# Binding a Panacea domain: a loop tyrosine and the helical face beside it

A tyrosine on a loop, close to a tryptophan and a lysine, is the landmark of this site on a Panacea domain-containing protein from Bradyrhizobium. Its ring offers a surface for packing and its hydroxyl a partner for hydrogen bonds. The binder is a helical minibinder of 84 residues. All structures and binding effects here are computed, and experiments would be needed to confirm them.

Target sequence: MSATSQVYSSRSIANYLLEQCGARGGLDPLQTIKLTYIAHGFHLGFYDDPLIEDDVEAWKYGPVVRPVYSMVPYGSSKVTQPITLERPNLTARDKGLVDAIIQNYSGLSGLYLSSLTHQQGTPWAITWQRFGQNAVIPRELIREHYKRVIAGGSAAVGTLGL

Starting binder: MKLTKKEKILLIGLLFIYFAYLAGENPFDDDDDDDYDDALFLSSDSISEDDIRLIRSIIRKLSSESGEMSAIRRMVERYLERVR

A model of the two together, with the target as the first chain:
């Protein structure tokens, strides 16, 4: 049985991440970009519907959500507050998912998160090999990969990548 | 030499970043956006102290290797020097 899902702007999700992580030292811009993608991936895997309305693109540095990339500042200083006023009106389900992503992944560096997305067999890797630089990563690839990550349990991230 | 799972994950990410950087760079390319992307993705603040420990462990574990593994070690060393 499918559940009704809302789709959010990626900028609003990124601002939510920054707001929730501010008291714990914030997120660097690379963390912000990657956590937005990861939340979207788990949402597709658990609920078959996208979290964010924006496409994910395969860049040399991994998956990128372009509106979030454009929003984050130059450099790498930790951002401890939302960058714009955009906020998602998260349902209880979606808030629970995004908060779980924060709990499990916000402690990993931007470099390490990026490295997880470069692993063989990930949506990024398949898209990069098949379609080249800056290609849109098909949502179907993301959904199917994250279904495998979910089915594999707690250890699957280190084995399958993201 | 045996790399841990975390070390393998990080090494693969670094190799791709470095290989893509060398293969894709043209010194006569005047696209200013390339410098912004490199500054964002290669910044020292995107790397944790745990990452640095893992990178040093990778370098040590590769130190007795020759051939392609020696080249990989030198590439990882140059990355570490750039970010620290």
């Amino acid at each position: 049985m499918s559940a009704t899902s809302q789709v959010y702007s990626s900028r609003s999700i990124a601002n939510y991440l920054l707001e929730q992580c501010g008291a714990r030292g914030g997120l660097d811009p690379l963390q912000t970009i990657k956590l937005t993608y990861i939340a979207h991936g788990f949402h597709l895997g658990f609920y078959d519907d996208p979290l964010i309305e924006d496409d994910v693109e395969a860049w040399k540095y991994g998956p990128v959500v372009r509106p979030v990339y454009s929003m984050v500042p130059y450099g790498s200083s930790k951002v401890t507050q939302p960058i714009t006023l955009e906020r998602p009106n998260l349902t209880a389900r979606d808030k629970g998912l995004v908060d779980a992503i924060i709990q499990n992944y916000s402690g990993l560096s931007g470099l390490y998160l990026s490295s997880l997305t470069h692993q063989q067999g990930t949506p990024w890797a398949i898209t990069w090999q098949r379609f080249g630089q800056n290609a849109v990563i098909p949502r179907e690839l993301i959904r199917e990969h994250y279904k495998r990550v979910i089915a594999g349990g707690s250890a699957a991230v280190g084995t399958l990548g993201l | 030499m045996k790399l841990t799972k975390k070390e393998k994950i990080l090494l693969i990410g670094l190799l791709f970043i470095y290989f893509a950087y060398l293969a894709g760079e043209n010194p006569f390319d005047d696209d200013d956006d390339d410098d912004y992307d490199d500054a964002l993705f290669l910044s020292s603040d995107s790397i944790s102290e745990d990452d640095i420990r893992l990178i040093r462990s990778i370098i040590r574990k590769l130190s007795s290797e020759s051939g392609e593994m020696s080249a990989i070690r030198r590439m990882v060393e140059r990355y570490l020097e750039r970010v620290r």

In the starting model, the binder's helix 1 lies along the target helix bearing Leu111, Tyr112, Ser115 and His118. Its helix 2 meets the landmark, Tyr61, together with the target's Trp59, Lys60 and Tyr69. Each design makes one or two swaps in the current lead, the best binder so far. Swapped residues always belong to the binder.

## Helix 1 and the target's helical face

The first design has alanine in place of Ile9 and histidine in place of Leu10, which on this prediction would weaken binding. Ile9 packs against the target's Tyr112, Ser115, Leu116, Gln119 and Gly158, while Leu10 rests on Leu111. The variant cannot be placed reliably. Shrinking one hydrophobic side chain and making its neighbour polar probably erodes this patch, though the two effects cannot be separated.

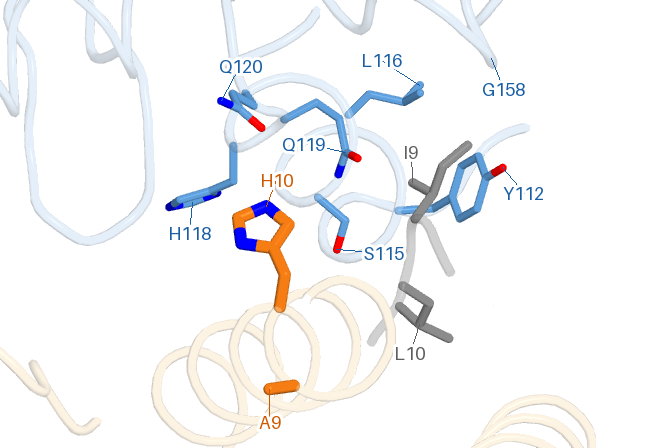
Alanine in place of Ile9 and histidine in place of Leu10, overlaid on the earlier pose near Tyr112 and Leu116, with old side chains gray, new ones orange and target residues blue. Dashes in these pictures mark polar contacts in a single prediction; the text follows the consensus of the predictions, so the two can differ.

With asparagine in place of Phe16 and glycine in place of Ser48, the design is predicted to rank below the current lead. Phe16 lies against the target's His118 and Trp124, whereas Ser48, in a loop, only grazes Ser109. No dependable arrangement emerges. A polar amide may suit those rings poorly, or glycine may loosen the loop.

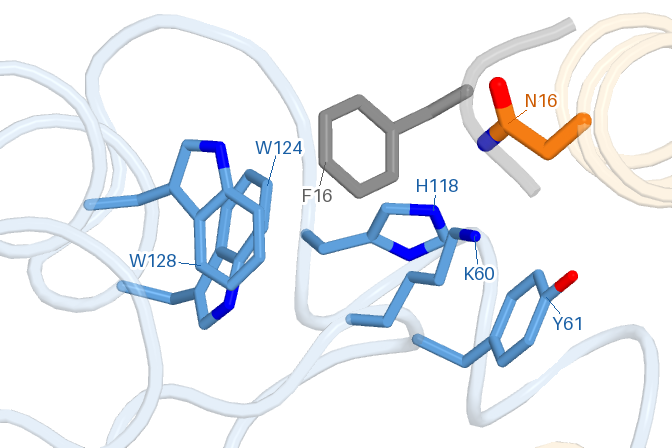
Asparagine in place of Phe16, near the target's His118 and Trp124.

The modelled complex with asparagine in place of Lys5 and isoleucine in place of Asp38 binds less tightly than the current lead. Lys5 touches the target's Gly158 and hydrogen bonds to Thr159. Asp38, on helix 2, forms a salt bridge with Lys60 and a hydrogen bond with Tyr61. The variant's placement is uncertain and either swap could be responsible, so the starting binder remains the lead.

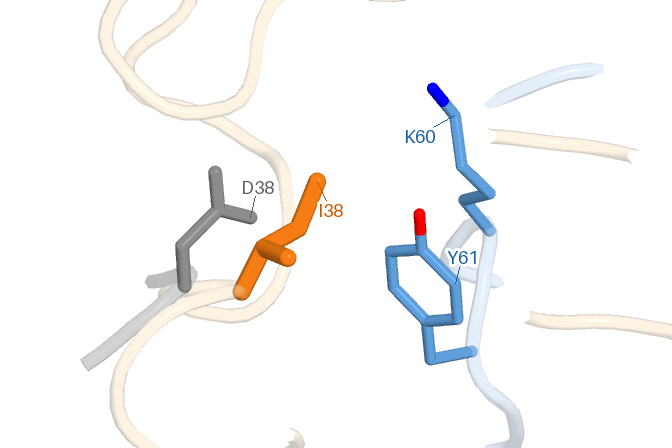
Isoleucine in place of Asp38, near the target's Lys60 and Tyr61.

## Helix 2 and the aromatic cluster

For arginine in place of Tyr36 and valine in place of Ile47, the model expects binding to rise sharply. Tyr36 packs on the target's Tyr69 and Tyr74 and hydrogen bonds to the backbone of Val72; arginine keeps only the Tyr74 contact. Valine meets Leu111 as isoleucine does. The binder's Ser46 gains a hydrogen bond to the target's Asp28 and packing on Gly110, while the salt bridges from binder Glu25 and Asp38 to Lys60 disappear. The loop may be seated better, but the contacts do not fully explain so large a gain. Both swaps are carried forward.

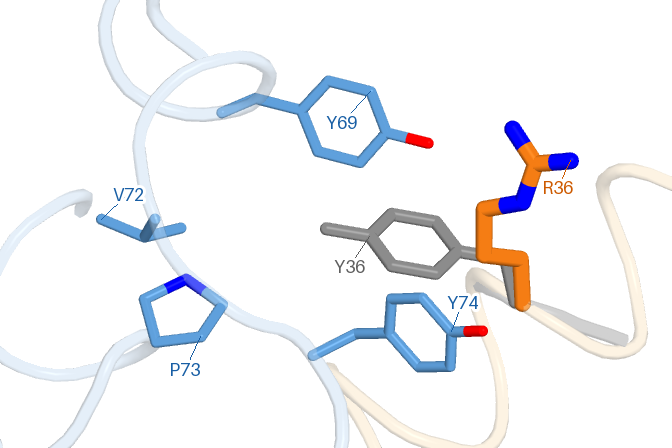
Arginine in place of Tyr36, with the target's Tyr69, Val72, Pro73 and Tyr74.

Alanine in place of Phe16 and methionine in place of Asp37 would, on this prediction, strengthen binding. Alanine still reaches the target's His118 and Trp124, so a ring is unnecessary there. Methionine gives up the aspartate's hydrogen bond to Tyr69 but packs on Trp59 as well as Tyr61 and Tyr69. A flexible, sulfur-bearing chain plausibly suits these aromatics better than a carboxylate does. Packing also shifts elsewhere, with binder Leu10 gaining the target's Tyr112 and binder Phe41 losing Leu30. The pair shares the credit, and this design becomes the current lead.

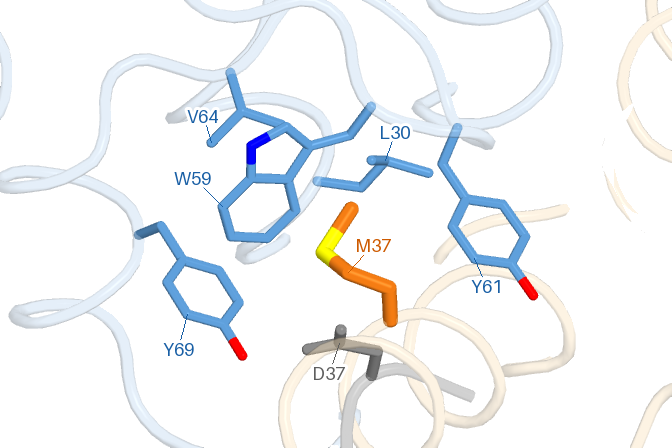
Methionine in place of Asp37, among the target's Trp59, Tyr61 and Tyr69.

The design with valine in place of Ile12 and phenylalanine in place of Met37 is computed to fall below the current lead. Valine preserves the contact with the target's Gln119. Phenylalanine retains methionine's partners and adds Leu30, Ile33 and Val64, and the binder's Asp38 regains its salt bridge. More contacts therefore need not mean a better design. The rigid ring may fit awkwardly, or the smaller valine may be the cost.

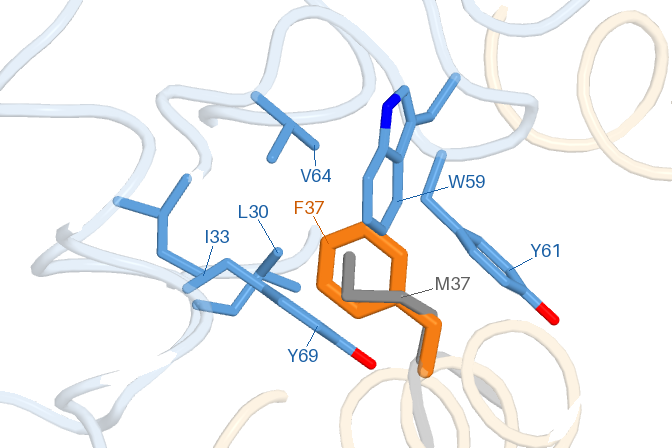
Phenylalanine in place of Met37, with the target's Leu30, Ile33, Trp59, Tyr61, Val64 and Tyr69.

## Around the target's Leu111

With valine in place of Ala20 and asparagine in place of Asp51, the predicted complex binds far less tightly than the current lead. Ala20 sits against the target's Lys60 and Trp128. Asp51, on helix 3, hydrogen bonds to Ser109 and touches Leu111. The model finds no convincing pose. Valine could crowd its neighbours, or the neutral amide could be a poorer partner for the serine hydroxyl.

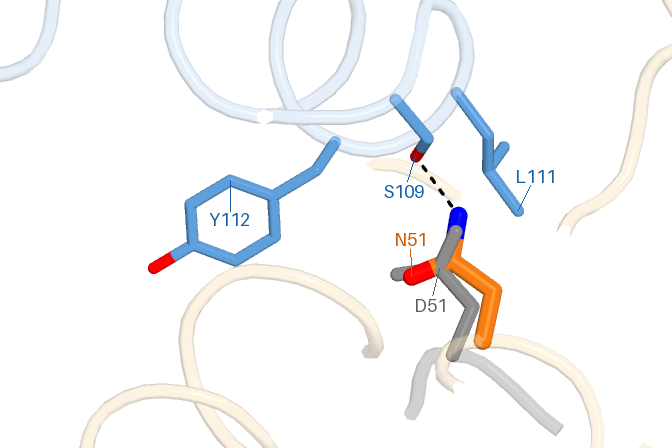
Asparagine in place of Asp51, beside the target's Ser109, Leu111 and Tyr112.

For tryptophan in place of Leu10 and glutamine in place of Gly13, the model expects binding to fall steeply. Leu10 packs on the target's Leu111 and Tyr112, and Gly13 just brushes Ser115, His118 and Gln119. The variant has no trustworthy placement. Both swaps add considerable bulk to the same face of helix 1, which may hold it away from the target.

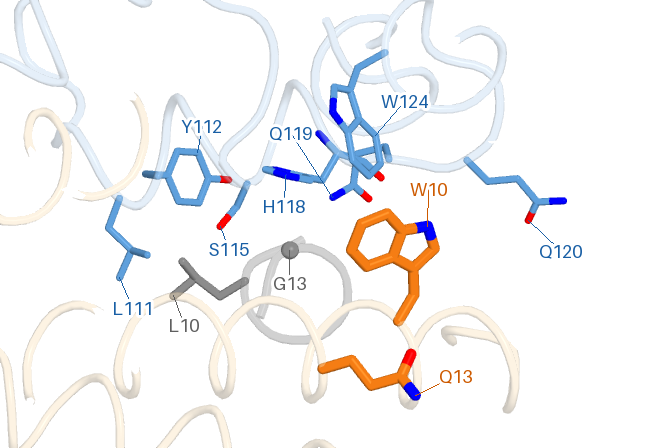
Tryptophan in place of Leu10 and glutamine in place of Gly13, overlaid on the earlier pose near the target's Leu111, Tyr112 and Ser115.

Histidine in place of Phe41, on helix 2, would on this prediction make binding stronger. Phenylalanine packs on the target's Tyr61 and Leu111. Histidine keeps Tyr61 and trades Leu111 for Leu30 and Ser114, hydrogen bonding to the serine. A ring with polar nitrogens appears well matched to this partly polar site. Nearby, the binder's Arg36 gains a hydrogen bond to the backbone of Pro73, and its Leu40 and Ser43 engage the target's Ser76. The gain belongs to this single swap, which joins the current lead.

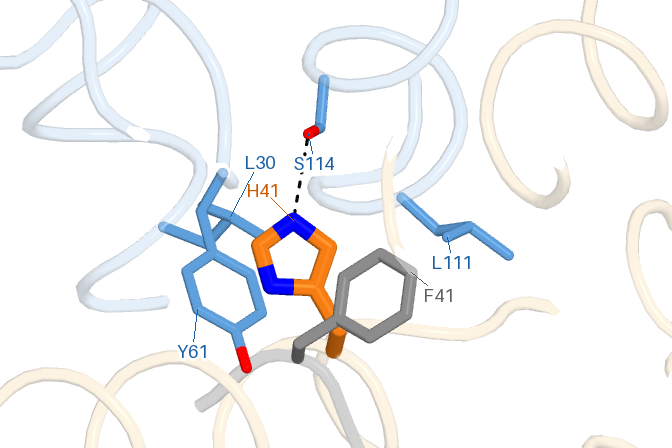
Histidine in place of Phe41, with the target's Leu30, Tyr61, Leu111 and Ser114.

Prediction puts glutamine in place of Ile12, with alanine in place of His41, far below the current lead. Glutamine still meets the target's Gln119, but alanine retains only Tyr61, losing Leu30 and the hydrogen bond to Ser114. The links from binder Leu40 and Ser43 to Ser76 also vanish. Removing the histidine is the likelier cause, although the glutamine may contribute.

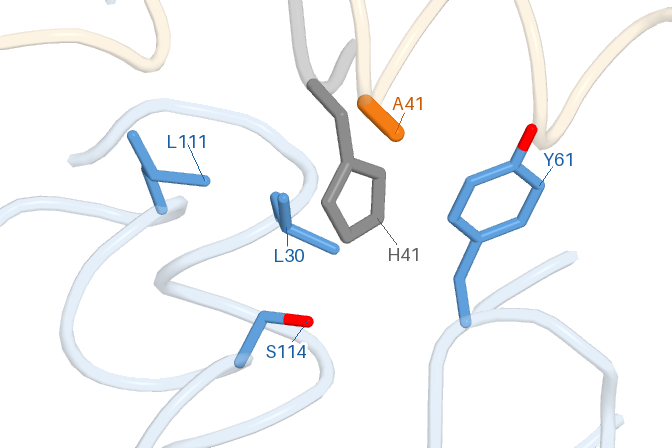
Alanine in place of His41, near the target's Leu30, Tyr61 and Ser114.

## The length of helix 1 and the periphery

The modelled complex with glutamate in place of Lys5 and tryptophan in place of Glu25 binds much less tightly than the current lead. Lys5 now touches only the target's Gly158, and Glu25, in a loop, has no lasting partner. The variant's position is unresolved, and these sparse contacts do not account for the loss.

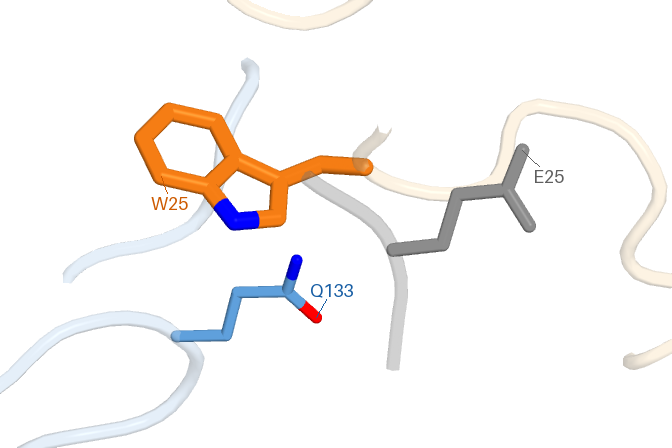
Tryptophan in place of Glu25, overlaid on the earlier pose near the target's Gln133.

For leucine in place of Ile9 and lysine in place of Tyr79, the model expects a large drop in binding. Ile9 still lies among the target's Tyr112, Ser115, Leu116, Gln119 and Gly158, and Tyr79, on helix 4, covers Leu111. No reliable pose is found. Leucine's different branching may spoil a close fit, or lysine may bring charge to a hydrophobic surface.

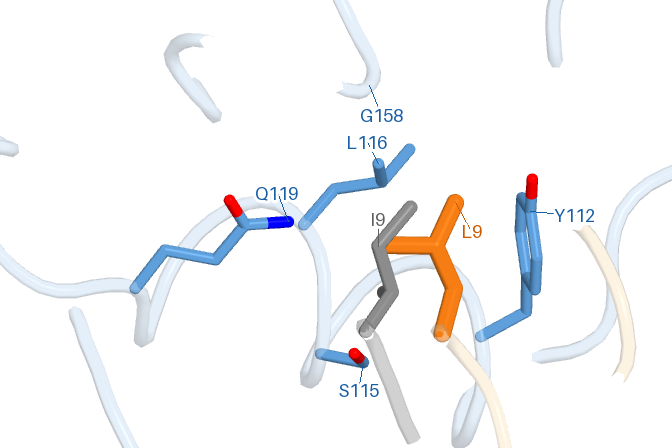
Leucine in place of Ile9, with the target's Tyr112, Ser115, Leu116, Gln119 and Gly158.

Tryptophan in place of Glu25, taken alone, would on this prediction leave binding about the same. Neither side chain makes a persistent contact with the target, and the swap is not kept. Its neutrality points to glutamate at position 5 as the source of the earlier paired loss.

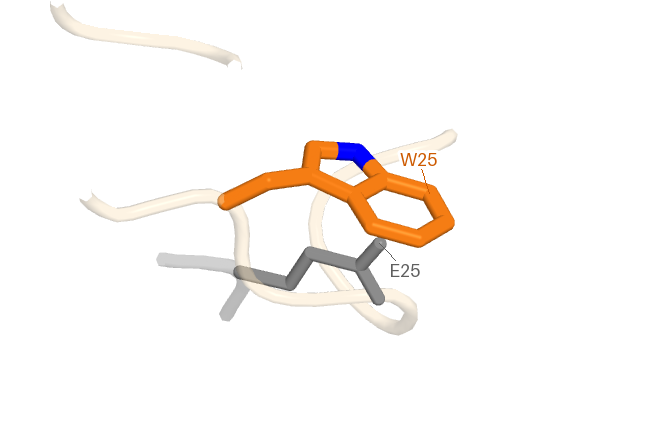
Tryptophan in place of Glu25, with no target residue close enough to draw.

A design with glutamate in place of Lys5 and threonine in place of Ile12 is computed to rank far below the current lead. The original residues pack on the target's Gly158 and Gln119, respectively, and the variant cannot be positioned with confidence. Because the suspect glutamate is present, this says little about threonine.

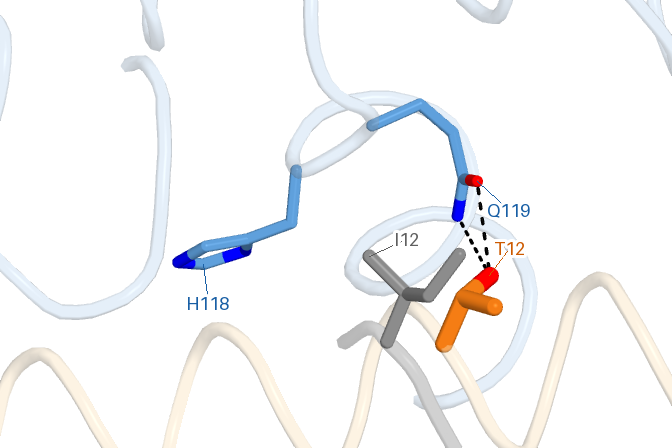
Threonine in place of Ile12, near the target's His118 and Gln119.

With valine in place of Gly13 and aspartate in place of Arg78, the predicted complex binds about as tightly as the current lead. Valine adds packing on the target's Leu111 and Ser115 and a backbone hydrogen bond to Ser115. However, binder Lys6 loses Tyr112, binder Ile12 loses Gln119, and the backbone bond of Ile9 moves from Gln119 to Ser115. Position 78 stays clear of the target. Helix 1 seems to accommodate valine by exchanging contacts, and neither swap is kept.

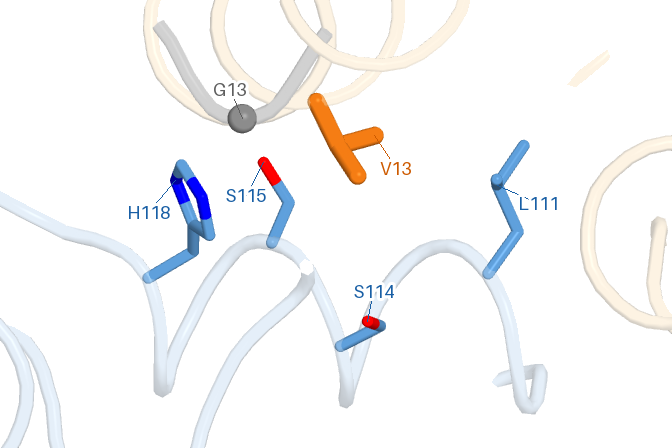
Valine in place of Gly13, with the target's Leu111, Ser114, Ser115 and His118.

For glutamate in place of Lys5 alone, the model expects binding to fall sharply. Again no credible pose results, so this swap suffices to account for both paired losses involving it. Lysine's packing on the target's Gly158 is too modest to explain the effect. Its positive charge or long reach may matter, which would also fit the earlier result with asparagine.

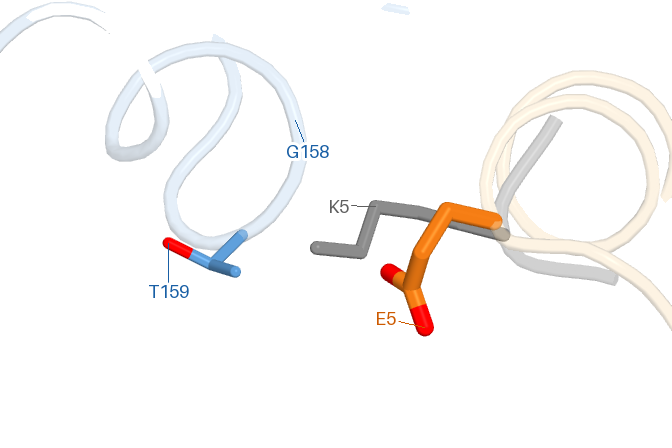
Glutamate in place of Lys5, near the target's Gly158 and Thr159.

## The contact with Tyr61

Leucine in place of Asp38 would, on this prediction, make little difference to binding. Both side chains pack on the target's Tyr61, and the aspartate has no salt bridge in the current lead. Elsewhere, binder Asp34 pairs with the target's Lys60 and binder Ile12 gains His118, while Ile17 loses Tyr61. The charge at position 38 appears dispensable here, and the swap is not carried forward.

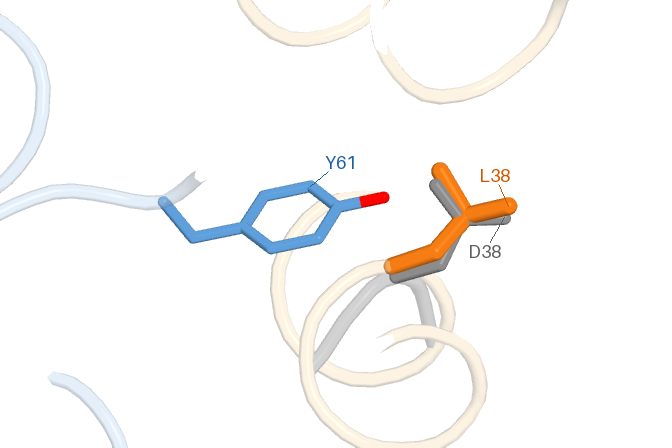
Leucine in place of Asp38, beside the target's Tyr61.

## What the target asks of a binder

The best design overall carries Ala16, Arg36, Met37, His41 and Val47. It is predicted to bind far better than the starting binder, with a confidently modelled interface.

Final binder: MKLTKKEKILLIGLLAIYFAYLAGENPFDDDDDDDRMDALHLSSDSVSEDDIRLIRSIIRKLSSESGEMSAIRRMVERYLERVR

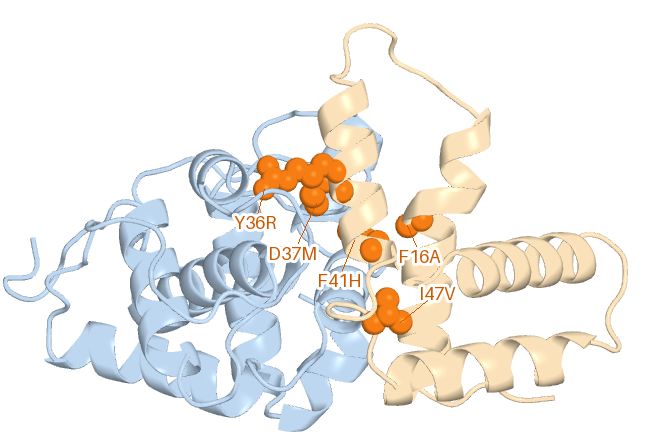
The whole final complex, with the target pale blue, the binder pale orange and side chains that differ from the start as orange spheres.

On the binder's helix 2, the predictions favor a ring able to hydrogen bond at position 41, where histidine meets the target's Ser114 and has the support of a single swap. They also favor flexible methionine at 37, among Trp59, Tyr61 and Tyr69, and arginine at 36, which in the final model hydrogen bonds to the backbone of Tyr69, Val72 and Pro73. Both arrived in pairs, so their individual worth is less certain.

On helix 1, the predictions favor lysine at 5, moderately sized hydrophobic residues at 9 and 10, and a small nonpolar residue at 16. Around the target's Leu111, they favor keeping the binder's Val47 and Tyr79, with Ser46 and Asp51 supplying hydrogen bonds. Positions 25, 38 and 78 tolerate the changes tried on the final lead.

The clearest thing to avoid is glutamate at position 5. Paired swaps also argue, less firmly, against stripping position 41 to alanine, placing phenylalanine at 37, or adding bulk at 10 and 13 together. Across the site, the predictions favor side chains matched in shape and polarity over those that simply touch more of the target.